Reshaping a minibinder against a bacterial thioredoxin

The surface our binder covers takes in a strand near the target's N terminus, the loop that follows it, and neighboring helices that carry several acidic side chains. The target is a thiol-disulfide isomerase and thioredoxin from Bacilli. The binder has 63 residues, and it lays its fourth strand alongside the target's strand, with its first helix nearby. All structures and binding changes here are a computational model's predictions, not observations.

Target sequence: MGGITMDAQEQQLTDQEILDAIKTGKKMLFFTAGWCPDCAFIKPVMPEIEAEYDQYDWITVDRDANIKIAQKFGVMGIPSFIALEDGEEIGRFVNGDRKTRQEVEAFVDSIGK

Starting binder: PPPAIILIFIRRQFGNDGEDIIYRPFRFDGRRFYYFEFRDPDGNRVIIIYDGDRKTITVYIIP

Here is the predicted structure of the unmutated complex.
């Protein structure tokens, strides 16, 4: 019997699942949407960025499907990033501008270890 | 730490809230993988391999 393979990113998380996940550990919320051209610019390199900063559990949040989460964190523009540790926000990179790999790396570096 | 997206997948698909899950991150061919193993309610051995770079989940169910 062979394995069944599927795309993890097609799993749409509920608001409650996201709220529960961010209560513990180091989490990085990546706010995005499928229609977003600026998000499409950074997405191909996101796996490499996530591997570089694997102390974080990177969680993709669809701004429209999870609009209440976006509202809770004051995120209107995408792509945007919010870092949390044990439920406490420790950094944010939030605006509607396109972001380069280098800019995201600088943001994560600015939070510290 | 085990990726939350996979723990959520396991709960949704198998009803497992994280109990008795064997979790082991590993690297293969320079890429990041995450191994999960547990028993489903019917007693089958379930193995999940998550490719953290490609974001793909592969599920094996072994009676």

Each mutant is made from, and compared with, the best design so far, which we call the reference. Replacements are always in the binder, and target residues are labeled as such.

We begin with R12Q. In the first helix, R12 lies against target Q11, hydrogen bonds to the backbone of target Q12 and forms a salt bridge with target E17. The result is a predicted loss. Glutamine keeps only a hydrogen bond to target E17, probably because it has neither arginine's charge nor its reach.

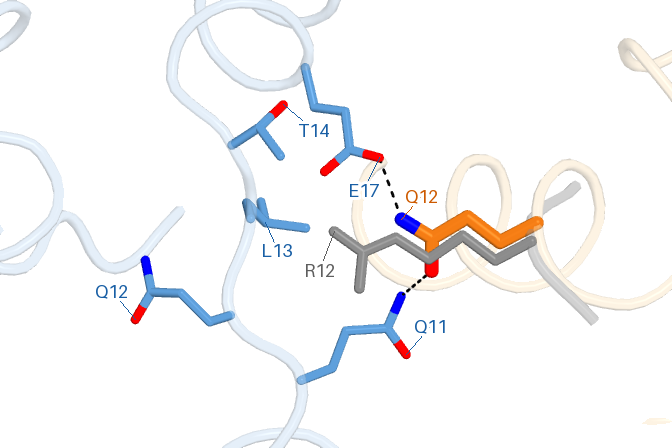
R12Q near target Q11, Q12 and E17, with the old side chain in gray, the new one in orange and target residues in blue. Only one of the repeated predictions is pictured each time, with dashes for its possible hydrogen bonds; the text counts only contacts that most of the models share.

K55Y sits in the fourth strand, where lysine pairs its backbone with target A8, touches target Q9 and makes a salt bridge with target E50. This mutant is predicted to bind better and becomes the reference. Tyrosine keeps the backbone pairing, hydrogen bonds to target E50 and rests against target Q9, P47 and E50, while binder I57 gains contact with target M6. The broad ring seems to be worth more here than the charge.

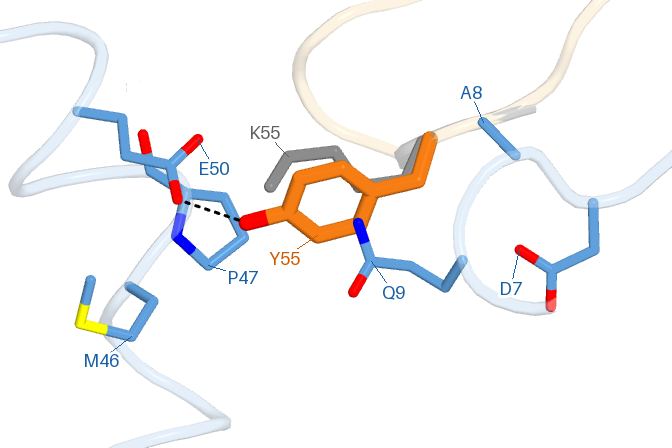
K55Y with target A8, Q9, P47 and E50.

In I5F/V59A, the helix residue I5 touches target A8 and makes a backbone hydrogen bond with target Q11, while V59 pairs its backbone with target I4. The calculation strongly disfavors the pair. It cannot place the binder with confidence, so there are no contacts to interpret. Phenylalanine may crowd the interface, or alanine may weaken the strand.

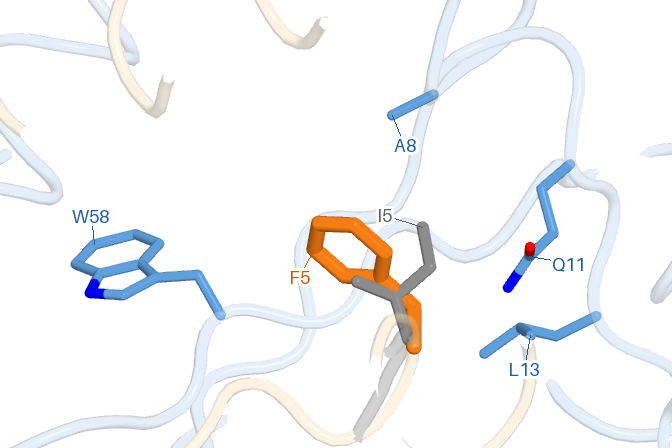
I5F with target A8, Q11, L13 and W58.

Q13E/T56R changes a helix residue with no lasting target contact and a strand residue that only grazes target T5 and M6. It is expected to reduce affinity. R56 settles against target T5, binder E13 finds no partner, and binder I5 trades its hydrogen bond with target Q11 for simple contact. Extra negative charge may suit this acidic target poorly, but the two effects are not separated.

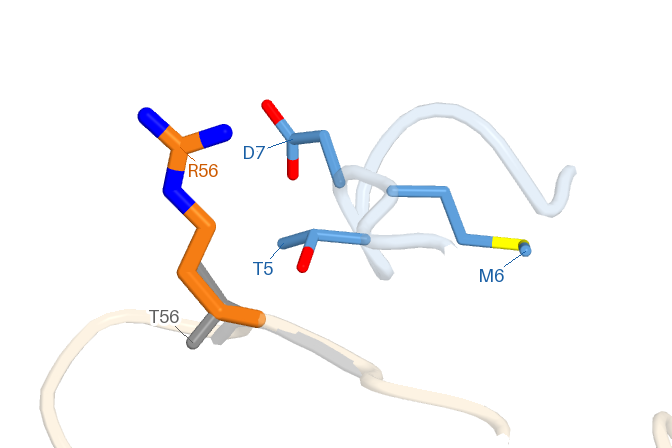
T56R beside target T5, M6 and D7.

I8P replaces a helix side chain that rests on target L13 and E17. The predicted loss is large. Proline touches the same residues, and some new contacts appear nearby, but binder I5 and R12 lose their hydrogen bonds to the target's loop. Proline has no backbone NH and likely distorts the helix that positions them.

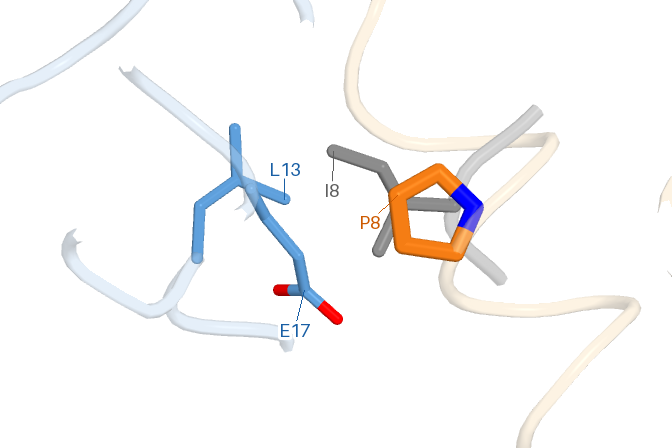
I8P facing target L13 and E17.

P25Y/T56R combines the same replacement at T56, which skims target T5 and M6, with one at P25, a first-strand residue without steady target contact. It is predicted to stabilize the complex greatly, and both replacements enter the reference. Y25 leans on target D54 and hydrogen bonds to it, and R56 again meets target T5. Binder T58 loses its hydrogen bond to target T5, and binder F9 leaves target Q11. The new tyrosine contact, or relieving a strand of proline, could explain the gain, but neither replacement is tested alone.

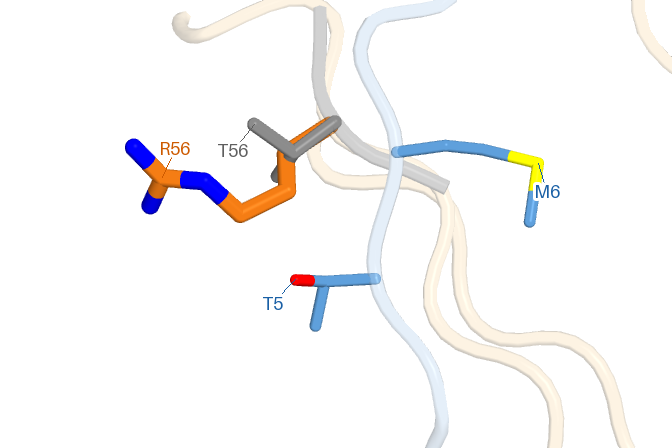
T56R beside target T5 and M6.

Now take R27Y/Y60F. R27, in the first strand, hydrogen bonds to the backbone of target A51 and forms a salt bridge with target D54, while Y60, in the fourth, covers target G2 and G3. The mutant is predicted to bind much worse. F60 still covers the glycines, but Y27 hardly reaches target D54. The hydrogen bond from binder Y25 to target D54 also goes, as does the salt bridge from binder R32 to target E50. Disruption of this polar network is the likelier cause.

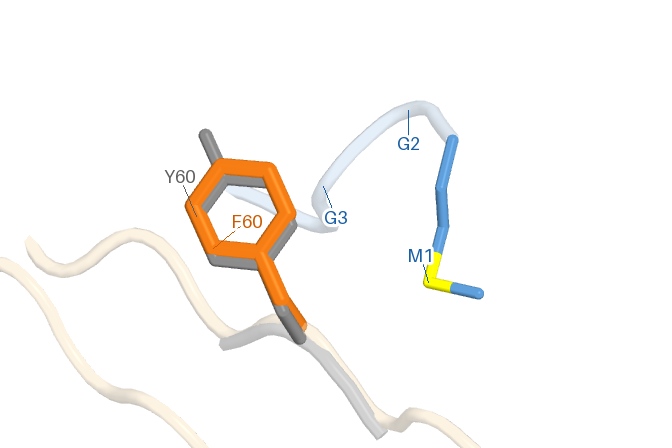
Y60F with target M1, G2 and G3.

I8V/Y60M alters the isoleucine against target L13 and E17 and the ring over target G2 and G3. The calculation disfavors it. Valine retains both partners, methionine merely brushes target G3, and binder T58 loses contact with that glycine. Less surface may be buried at either site.

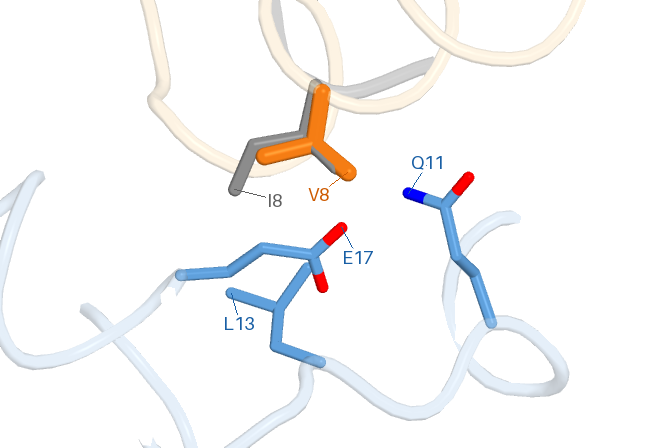
I8V with target Q11, L13 and E17.

In F28I/D53Y, the first-strand residue F28 has no regular target contact, and the loop residue D53 lightly touches target P47 and A51. Here we get a predicted gain, and both replacements are carried forward. I28 stays out of the interface, while Y53 lies against target P47. Aromatic rings sit well on proline, and removing an aspartate near an acidic helix may help, though I28 could contribute through the fold.

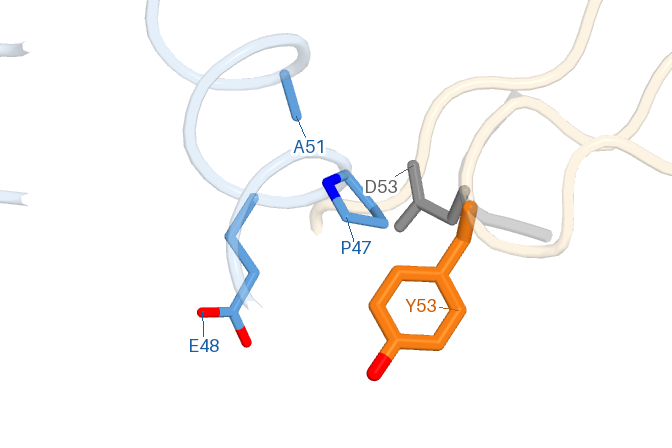
D53Y with target P47, E48 and A51.

I61M changes a fourth-strand residue that does not hold any target contact. Predicted binding is about the same, so the reference stands. Methionine also stays clear of the target, which probably explains the indifference.

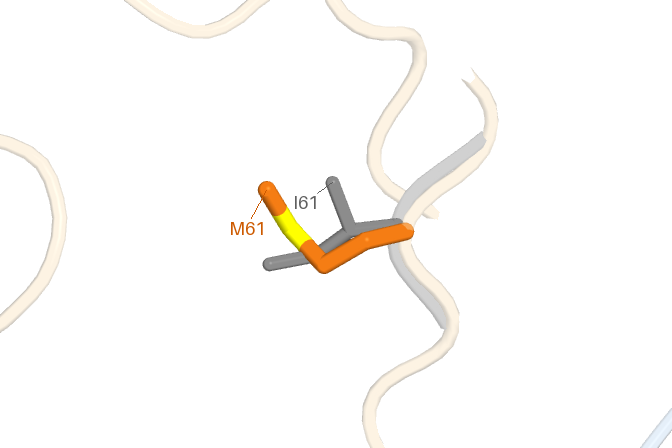
I61M, with no target residue close enough to be drawn.

R27T/G52W replaces the arginine that engages target A51 and D54, along with a loop glycine that just reaches target P47. It is predicted to destabilize the complex severely. Tryptophan contacts target E50, A51 and D54, and binder R32 picks up a salt bridge with target D54. However, T27 has no stable partner, and binder Y25 loses its hold on target D54. The new contacts apparently cannot make up for the old, and the loop may also need glycine's flexibility.

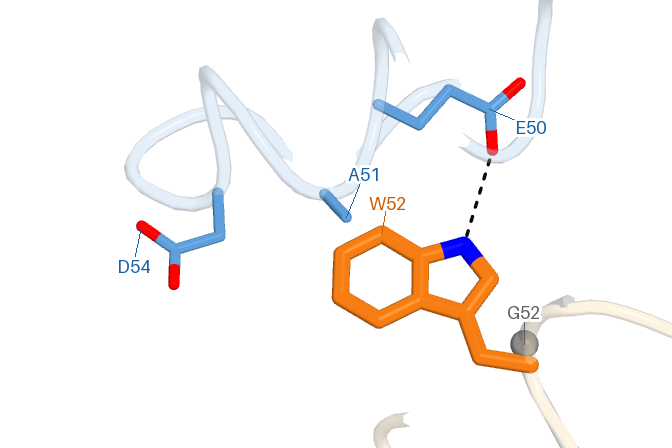
G52W with target E50, A51 and D54.

With R12T/V59Y, we change the arginine bound to target Q12 and E17 and the valine paired with target I4. Affinity is expected to fall. Y59 keeps the backbone pairing and adds contact with target I4, but T12 scarcely touches target E17. As with R12Q, the missing salt bridge is a plausible cause.

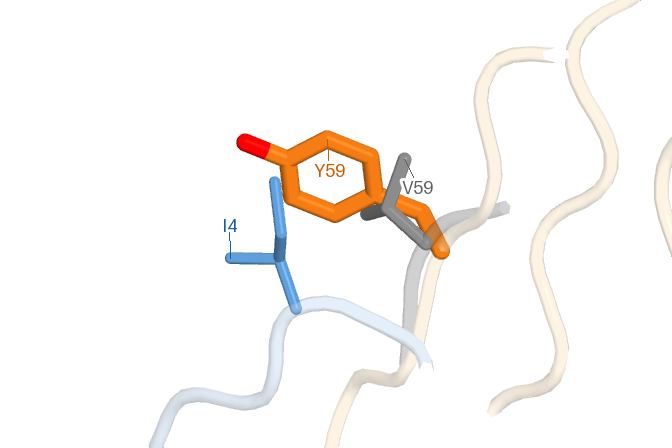
V59Y beside target I4.

R27K/I61V again changes the partner of target A51 and D54, together with the uninvolved I61. The calculation shows no clear preference, and we keep the reference. Lysine preserves the hydrogen bond to the backbone of target A51 and the salt bridge with target D54, while V61 only grazes target M1. Set beside the tyrosine and threonine mutants, this suggests that position 27 needs a long, positive side chain.

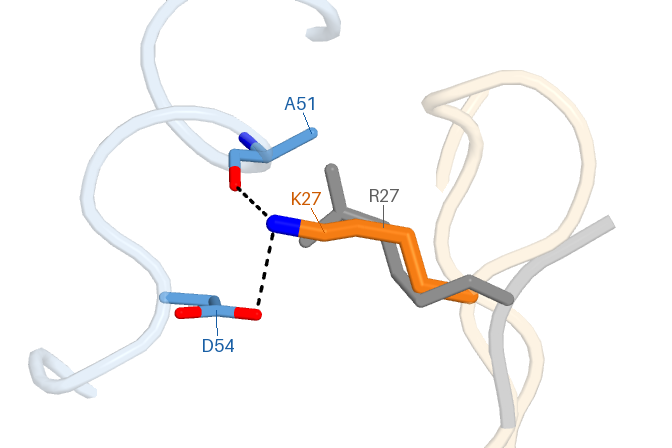
R27K with target A51 and D54.

R12W/Y55E replaces the partner of target Q12 and E17 and the tyrosine lying on target Q9, P47 and E50. A large loss is predicted. No reliable binding arrangement emerges, so we can only reason from chemistry: tryptophan cannot form the salt bridge with target E17, and glutamate would put a negative charge beside target E50.

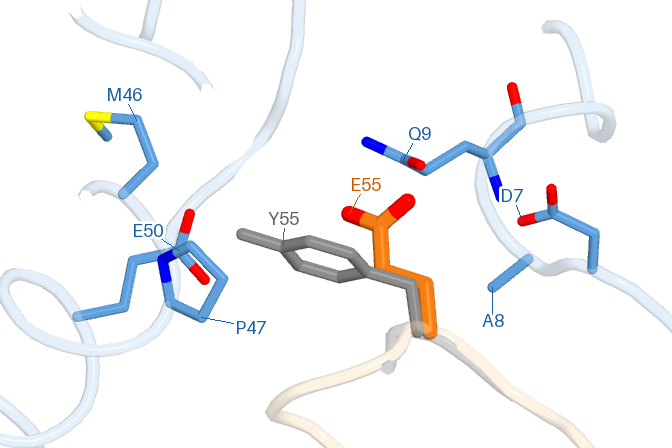
Y55E laid onto the earlier design's pose, with target Q9, P47 and E50.

Y60R changes only the ring over target G2 and G3. Predicted affinity is essentially unchanged, and the replacement is not kept. Arginine makes slight contact with target G2, and binder T58 lets go of target G3. These contacts seem to matter little, which points toward positions 27 and 8 in the earlier mutants that also changed Y60.

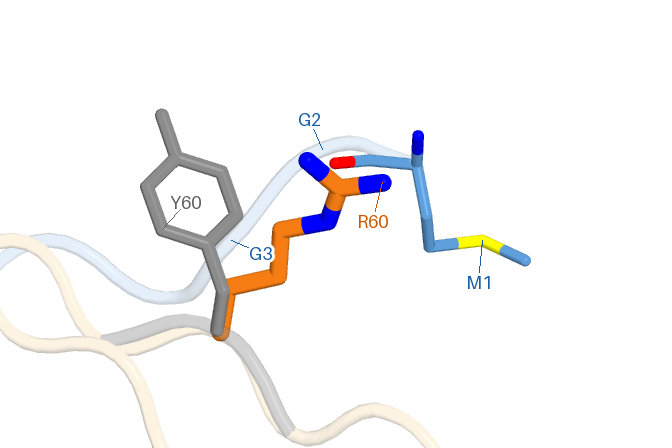
Y60R with target M1, G2 and G3.

In P2I/I57R, P2 is a loop residue at the fringe of target D57, while I57 pairs its backbone with target M6 and nestles against target M6 and A8. The mutant is predicted to bind worse. I2 remains peripheral, and R57 keeps the backbone pairing but loses the side-chain contacts. A charged group probably fits this nonpolar spot badly.

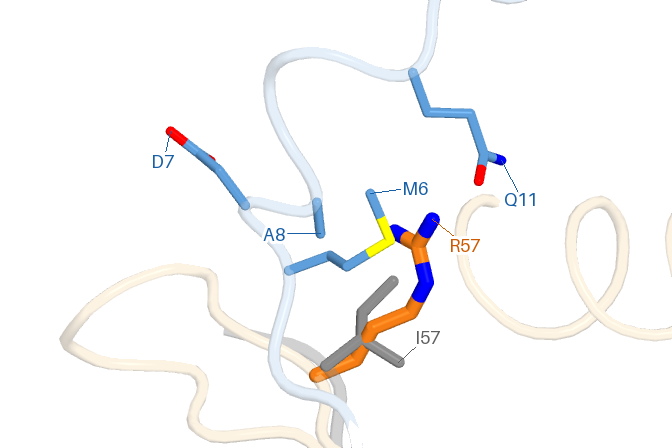
I57R with target M6, D7, A8 and Q11.

A4V/I57M changes that same contact with target M6 and A8, plus a helix alanine that makes a backbone hydrogen bond with target D57. Neither a gain nor a loss is predicted, and the reference stays. Methionine preserves the isoleucine's contacts, consistent with a preference for nonpolar side chains. V4 adds contact with target A21, D57 and I59, and the contacts do not explain why that brings no net benefit.

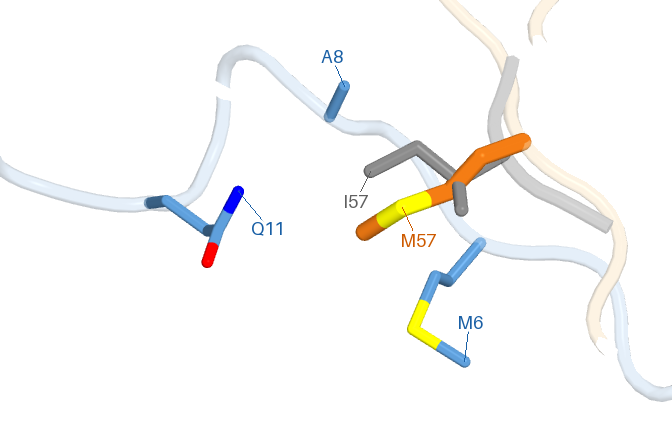
I57M with target M6, A8 and Q11.

The best design overall carries P25Y/F28I/D53Y/K55Y/T56R. It is predicted to bind far better than the starting binder, and its interface is modeled with confidence.

Final binder: PPPAIILIFIRRQFGNDGEDIIYRYFRIDGRRFYYFEFRDPDGNRVIIIYDGYRYRITVYIIP

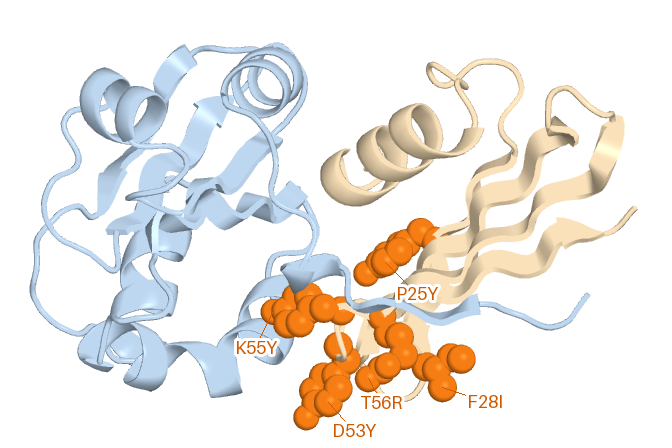
The final complex, with the target in pale blue, the binder in pale orange and side chains that differ from the start as orange spheres.

So what does this target want? The predictions favor keeping the backbone pairing of binder positions 55, 57 and 59 with target A8, M6 and I4, with a nonpolar side chain at 57. They favor an unbroken first helix, with isoleucine at 8 against target L13 and arginine at 12 facing target E17. Position 27 does best with arginine or lysine reaching target A51 and D54.

They also favor tyrosines along the target's acidic helix and the loop after it: at 55 against target P47 and E50, at 53 on target P47, and at 25 on target D54. Only the tyrosine at 55 is supported by a single replacement. Positions 60 and 61 appear tolerant. The things to avoid are proline within the helix, charge at 57, loss of the positive charge at 12 or 27, and probably an acidic side chain beside target E50.